# Side chains at the interface: a minibinder for a DUF3920 protein

The target is a DUF3920 family protein from Priestia koreensis, possibly a single domain of it: MMKKTLREVLDKRGFFQEYNNWYVLEDSFSWNLDILQREVFQCMETFVDVPIVFCDTCDANKIAADLGQEEAEIFLFSSGMYWREIRVIFIFSFNDYYELLQTIFHELRHVMQEEITEFSTAFEEDKYRPYSERLTEIDAFHYADYCLRKFIFSLVEN

The starting design is a 64-residue minibinder: MTLKEELAEKIIKNFEAMEEVAEMLPDADPDEFPILQKRFRSLFERILILMEIFEAIEKKEKKK

Computed backbone of the complex, before any changes:
Amino acid sequence: MMKKTLREVLDKRGFFQEYNNWYVLEDSFSWNLDILQREVFQCMETFVDVPIVFCDTCDANKIAADLGQEEAEIFLFSSGMYWREIRVIFIFSFNDYYELLQTIFHELRHVMQEEITEFSTAFEEDKYRPYSERLTEIDAFHYADYCLRKFIFSLVEN
Amino acid sequence: MTLKEELAEKIIKNFEAMEEVAEMLPDADPDEFPILQKRFRSLFERILILMEIFEAIEKKEKKK
């Protein structure tokens, strides 16, 4: 059984920024990673310990393969995802800061759901639901809405 | 650029992106459909947030 860690995989591939388990693999990423992480966790008022990789979809599949995933995922048009089997968040869209924050909050909420008793069976049950009815997605959208509102309204209030 | 002007610009861009996604949905295959639904919902919710904040700024300006 392969025992590669995410950090070992990323060290071989290279990254442009690293801060507290978040990694930037794209030179086009224009944000300061430590400021971004601070703003995210201030809005959430909690810390969620999960690696986040800012990359393109091709890199996400290659990283997942190096971590032992046998099948590629289809990411066309996706802004990000939490890959539960390897416990990594990938973020693919980061040109617009509000979209970036919304995506990060949404995917971090999926990690939080793993520790919430009310969601203990939801991931399995959602496999049999249409996307718009999935409890884990409805919750993640509501949470991201709450956090994004908090961030943007703080800009209005100073 | 003011915050209000920035919000207006982003609202328009997000509406344009949402229209593009809506045009793709009828022809999406089963693997693409959930991804496009997620993107549509994200755009829709972001537009609502931006519009609500734009209105809050206008309300504050009228009180002065």

All structures and binding effects described here come from computation, and none is an experimental observation.

The site spans several target helices and a loop containing Ile74, Phe75, Leu76 and Phe77. The binder's second helix makes most of the contacts. Its early turns meet that loop and the target's Tyr131, its middle crosses Gln102 and Phe141, and its far end reaches Ile152, Phe153 and Val156. The binder's first helix adds contacts around the target's Tyr98.

Each mutant is built on the current lead, meaning the best design so far, and is compared with it. Replacements always refer to binder positions.

## Mutant 1: E45Q, R46Q, I49L

This combination is predicted to weaken binding greatly. The binder's Arg46 lies against the target's Tyr98, Glu99, Gln102 and Leu148. Glutamine there still hydrogen-bonds to Gln102 but no longer reaches Glu99 or Leu148. Leu49 trades the target's Asp145 for Ile152, while Gln45 gains hydrogen bonds to Gln102 and the Phe141 backbone. The new polar contacts apparently cannot make up for the altered packing.

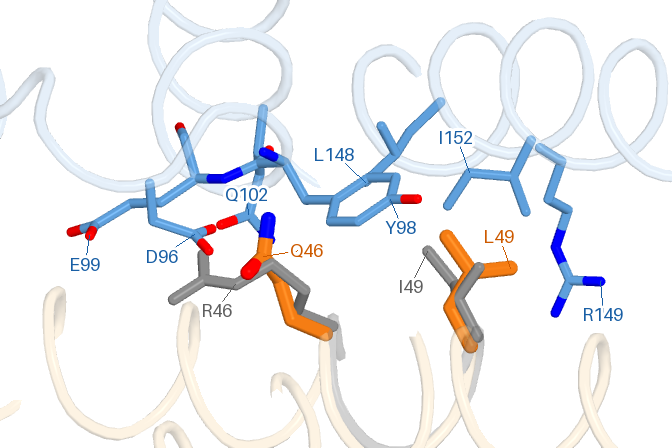
R46Q and I49L near the target's Tyr98, Gln102 and Leu148, with old side chains in gray, new ones in orange and target residues in blue. Dashes in these pictures mark polar contacts in a single prediction; the text goes by what most predictions agree on, which may be fewer bonds.

## Mutant 2: S42P, R46H

The pair brings a large predicted loss. The binder's Ser42 and Arg46 both hydrogen-bond to the target's Gln102 in the lead, but the mutant has no reliable docked structure. Proline disrupts a helix's backbone hydrogen bonding, and histidine lacks arginine's reach, so either could be responsible.

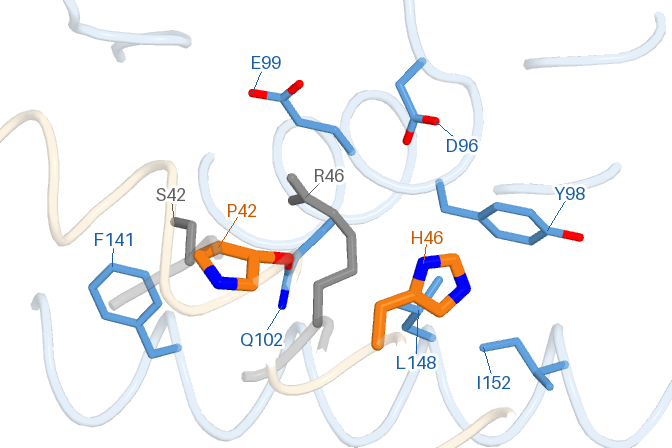
R46H and S42P with the target's Tyr98, Glu99, Gln102 and Phe141.

## Mutant 3: L7Y, I49L

This mutant is expected to be a much weaker binder. In the lead, the binder's Leu7 only grazes the target's Tyr98, while Ile49 rests on Asp145, Leu148 and Arg149. The mutant cannot be placed with confidence. Crowding by tyrosine and a poorer fit of leucine's branching are both possible causes.

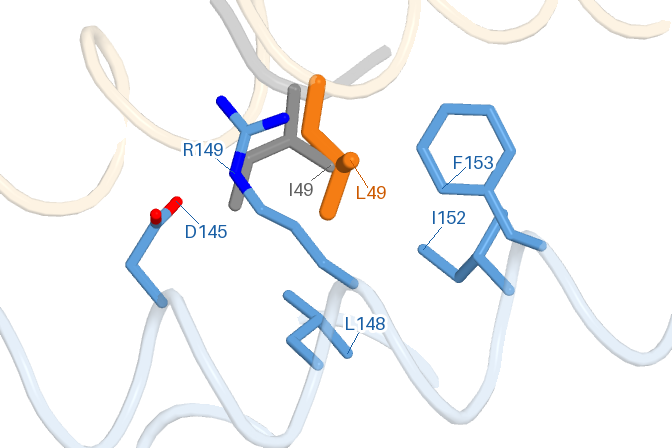
I49L beside the target's Asp145, Leu148, Arg149 and Ile152.

## Mutant 4: I35E, R39Y

These replacements are predicted to weaken binding. The binder's Ile35 touches the target's Phe75, Phe77 and Ser78, whereas glutamate keeps only Phe75. Tyr39 leans on Phe77 but gives up arginine's salt bridge to Glu99. A negative charge against the largely nonpolar target loop may be costly, though the two effects cannot be separated.

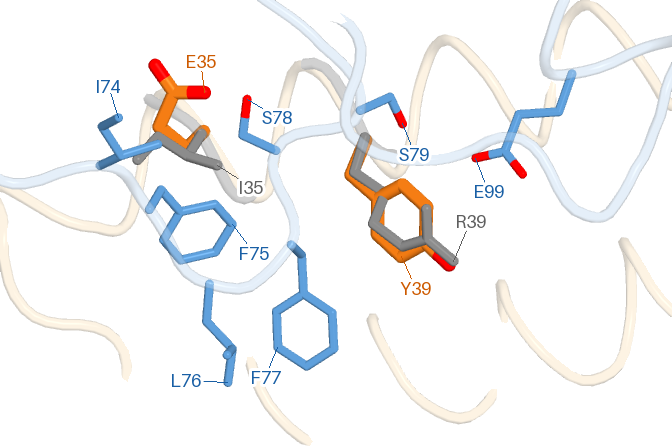
I35E and R39Y near the target's Phe75, Phe77, Ser78 and Glu99.

## Mutant 5: P26A, I35N, K60R

A large loss of binding is predicted for this trio. In the lead, the binder's Pro26 has no lasting target contact, Ile35 sits against the target loop, and Lys60 brushes Val156 and Glu157. No dependable complex emerges for the mutant, so its contacts offer no explanation. Removing proline might loosen the loop between the binder's helices.

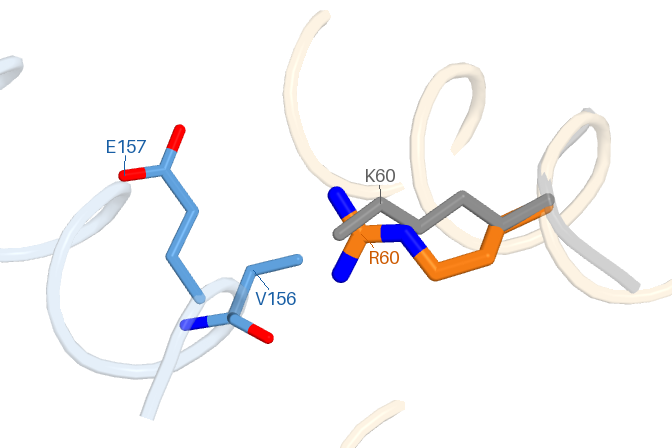
K60R near the target's Val156 and Glu157, with the mutant laid onto the earlier design's pose.

## Mutant 6: I35Y, K38D

Together these are predicted to weaken binding sharply. The binder's Lys38 forms a salt bridge with the target's Glu107, hydrogen-bonds to the Gly80 backbone, and lies along His106, Tyr131 and Phe141. Aspartate loses both polar links and puts a negative charge near Glu137, which probably repels it. Tyr35 also retains only Phe75 of isoleucine's partners, so charge reversal may not be the whole story.

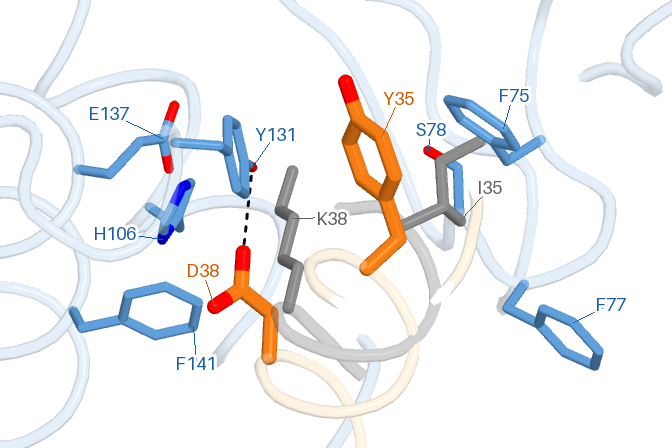
K38D and I35Y with the target's Phe75, His106, Tyr131, Glu137 and Phe141.

## Mutant 7: I35L, L36M, R46E

The result is a large predicted loss. The binder's Ile35 and Leu36 both contact the target's Phe77 in the lead, and their replacements remain hydrophobic. R46E is chemically more drastic, putting an acid where arginine lay beside the target's Glu99. Repulsion is plausible, but the mutant's position is too uncertain to confirm it.

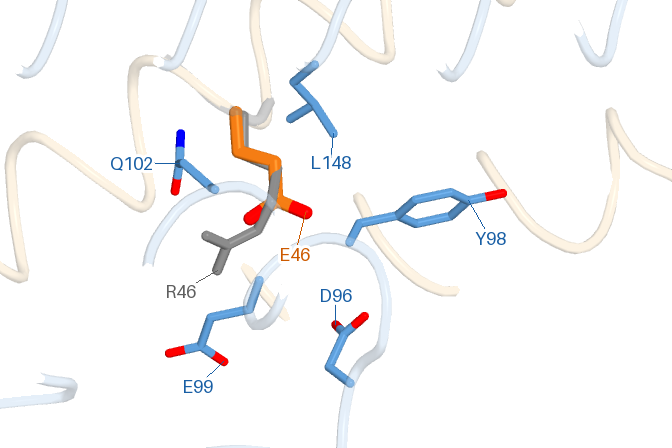
R46E among the target's Asp96, Tyr98, Glu99, Gln102 and Leu148.

## Mutant 8: P34V, Q37F

A much weaker binder is expected from this pair. Both positions touch the target's Tyr131 before and after, and the only listed contact to disappear is a distant hydrogen bond from the binder's Glu6 to the target's Tyr98. That hardly explains so large an effect. Proline suits the first turn of a helix, so its removal may disturb the local shape.

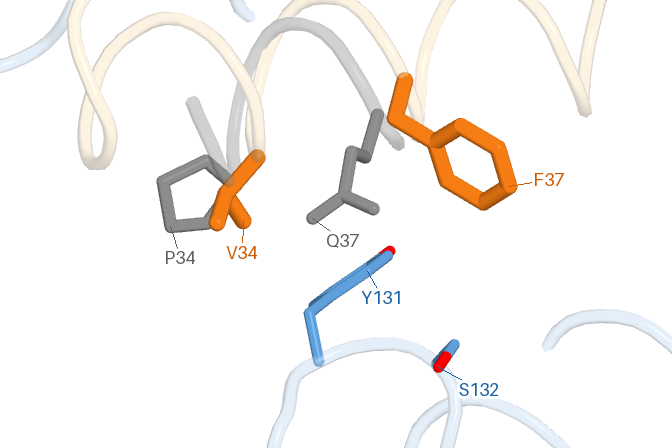
Q37F and P34V beside the target's Tyr131 and Ser132.

## Mutant 9: I35N, Q37E

These two replacements are predicted to strengthen binding. The binder's Asn35 keeps contact with the target's Phe77 and gives up packing on Phe75 and Ser78 for hydrogen bonds to the backbone of Ile74 and Leu76. Glu37 stays against Tyr131, and the binder's Glu32 now meets Leu76.

Even a loop rich in nonpolar side chains offers polar backbone groups, which a small amide may pair with well. Yet I35N also appears in mutant 5, so any benefit depends on its companions. Both replacements enter the current lead.

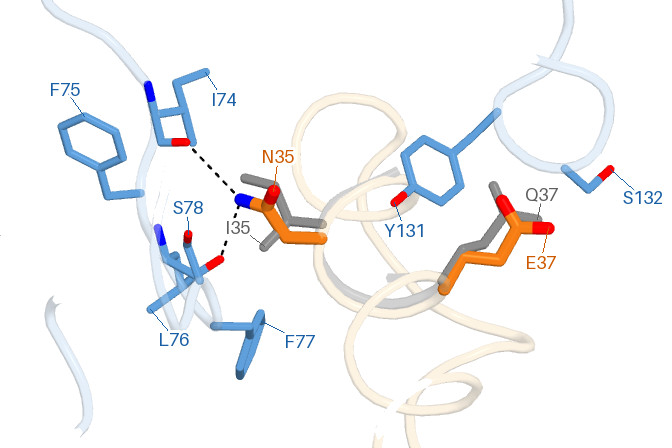
I35N and Q37E with the target's Ile74, Leu76, Phe77 and Tyr131.

## Mutant 10: E6Y, E52Y

This pair is predicted to weaken binding substantially. In the current lead, the binder's Glu6 makes only glancing contact with the target's Tyr98, and Glu52 forms a salt bridge with Arg149. Tyrosine cannot supply that charge and adds bulk at both positions. With no trustworthy bound structure, these remain possible reasons only.

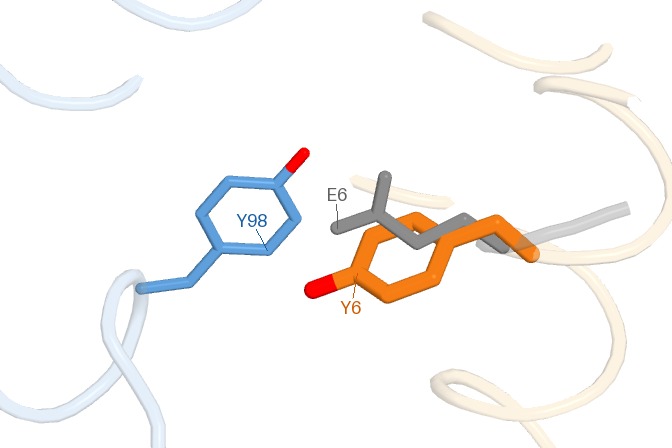
E6Y beside the target's Tyr98, with the mutant laid onto the earlier design's pose.

## Mutant 11: F15K, E32Y

Here the outcome is a predicted gain. Binder position 15 has no persistent target contact as either phenylalanine or lysine. In the binder's loop, Tyr32 touches the target's Leu76 and Phe77, just as glutamate did. An aromatic ring probably suits those nonpolar partners better than a carboxylate, although Lys15 could contribute indirectly. Both replacements are carried forward.

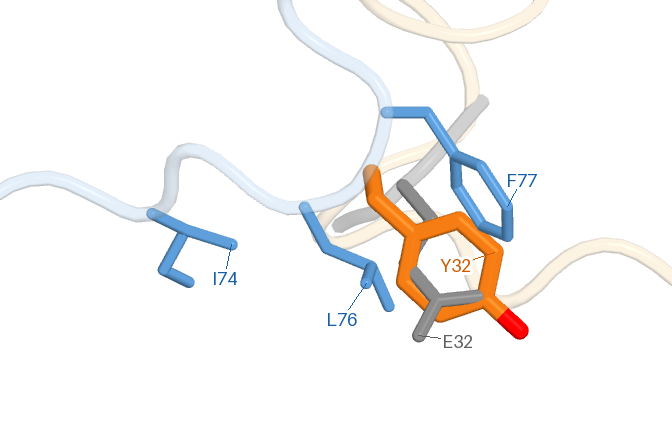
E32Y against the target's Ile74, Leu76 and Phe77.

## Mutant 12: L3F, E6G

Predicted binding is essentially unchanged. The binder's Phe3 covers the target's Leu155 and Val156, as leucine did. Gly6 loses glutamate's hydrogen bond to the target's Tyr98, suggesting that this bond is dispensable unless the phenylalanine compensates. Neither replacement is kept.

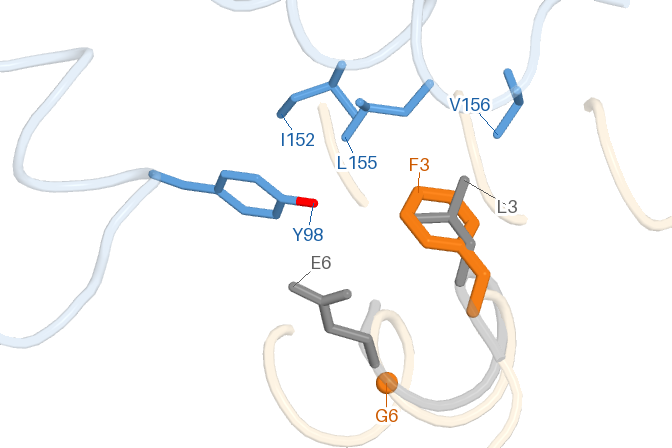
L3F and E6G near the target's Tyr98, Leu155 and Val156.

## Mutant 13: L7Q, R41D, L50E

This set is expected to give a far weaker binder. The binder's Gln7 gains a hydrogen bond to the target's Tyr98, but Glu50 scarcely meets the ring on which leucine rested. Asp41 still touches Phe141, with a shorter side chain of opposite charge. Packing also disappears between the binder's Leu3 and the target's Leu155. Poorer nonpolar coverage is a reasonable inference, without singling out one replacement.

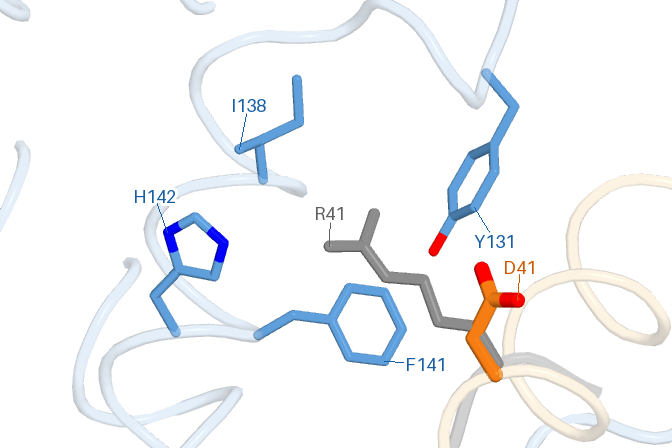
R41D near the target's Tyr131, Ile138, Phe141 and His142.

## Mutant 14: R46D, I49L

The pair produces a large predicted loss. The binder's Asp46 preserves a hydrogen bond to the target's Gln102 but none of arginine's packing, and Ser42 loses its backbone hydrogen bond to Gln102. Leu49 again shifts from Asp145 toward Ile152. Glutamine, histidine, glutamate and aspartate are all shorter than arginine, and none carries its dependable positive charge, which may explain the pattern at position 46. Each, however, comes with other replacements.

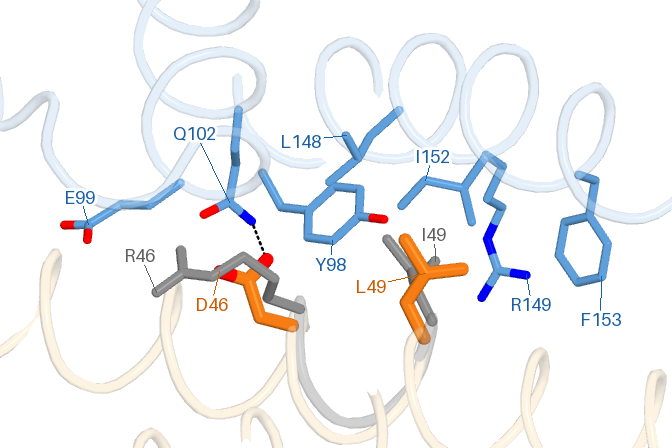
I49L and R46D with the target's Tyr98, Gln102, Leu148 and Ile152.

## Mutant 15: S42M, L50Y, K60R

This trio is predicted to strengthen binding. The binder's Met42 keeps the backbone hydrogen bond to the target's Gln102 and adds packing against Gln102, Thr103 and Phe141. Tyr50 spans Tyr98 and Ile152, where leucine reached only Tyr98. Arg60 turns a slight contact with Val156 into a hydrogen bond to its backbone.

The larger side chains seem to fill available space, outweighing the loss of the salt bridge between the binder's Arg39 and the target's Glu99. The credit is shared, and all three join the current lead.

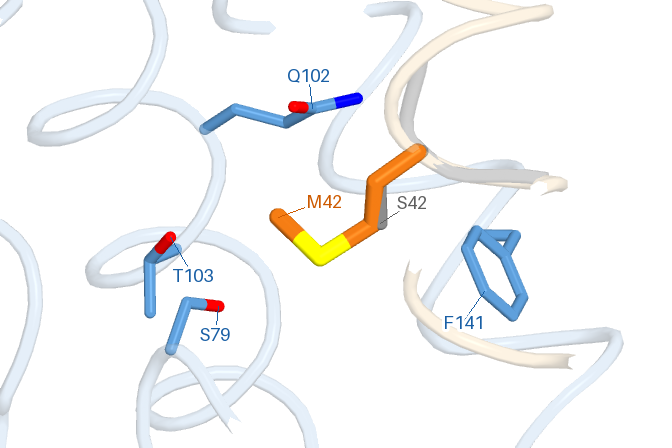
S42M among the target's Ser79, Gln102, Thr103 and Phe141.

## Mutant 16: R39E, R41K

These replacements leave predicted binding about the same. The binder's Arg39 now merely skims the target's Phe77. Glutamate there gains a hydrogen bond to Ser79 but approaches the like-charged Glu99, and the effects may cancel. Lys41 preserves arginine's charge and its contact with Phe141. The current lead stays as it is.

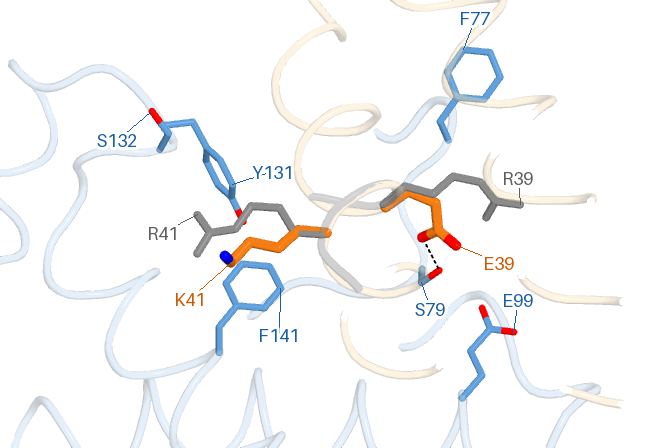
R39E and R41K with the target's Phe77, Ser79, Glu99 and Phe141.

## What the predictions favor

The best design overall is mutant 15, which carries F15K, E32Y, I35N, Q37E, S42M, L50Y and K60R: MTLKEELAEKIIKNKEAMEEVAEMLPDADPDYFPNLEKRFRMLFERILIYMEIFEAIEKREKKK

It is expected to be a much stronger binder than the starting design, and its interface is modelled with confidence.

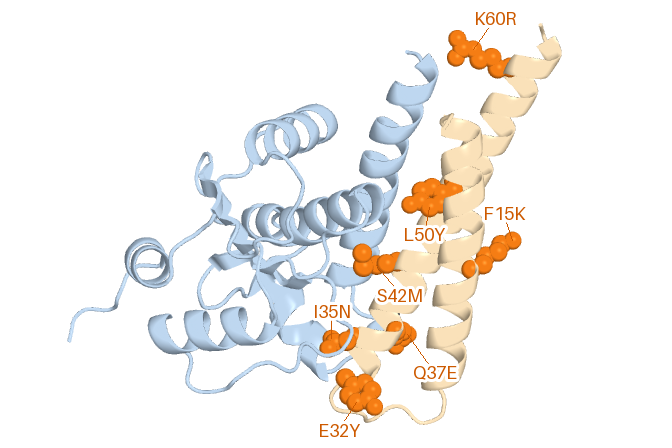
The final complex, with the target in pale blue, the binder in pale orange and side chains that differ from the start as orange spheres.

Since replacements always come in groups, preferences at single positions are inferences. At the center, the predictions favor long, positive binder side chains: Lys38 reaching the target's Glu107 and Gly80 backbone, and Arg46 lying across Glu99, Gln102 and Leu148. Nearby, they favor methionine at 42 against Thr103 and Phe141, isoleucine at 49 against Leu148, and arginine or lysine at 41.

At the target loop, the preferred arrangement combines an aromatic binder residue at 32, covering Leu76 and Phe77, with asparagine at 35 bonding to the backbone. Glutamate at 37 accompanies it beside Tyr131. Toward the other end, the predictions favor tyrosine at 50 between the target's Tyr98 and Ile152, glutamate at 52 facing Arg149, and arginine at 60 reaching the Val156 backbone. Binder position 3 accepts leucine or phenylalanine.

The changes to avoid are those that accompany large predicted losses: acids at binder positions 38, 41, 46 or 50, shorter residues at 46, leucine at 49, proline at 42, and removal of Pro26 or Pro34. Overall, the predictions favor fuller packing and hydrogen bonds to the target backbone, built around the central lysine and arginine.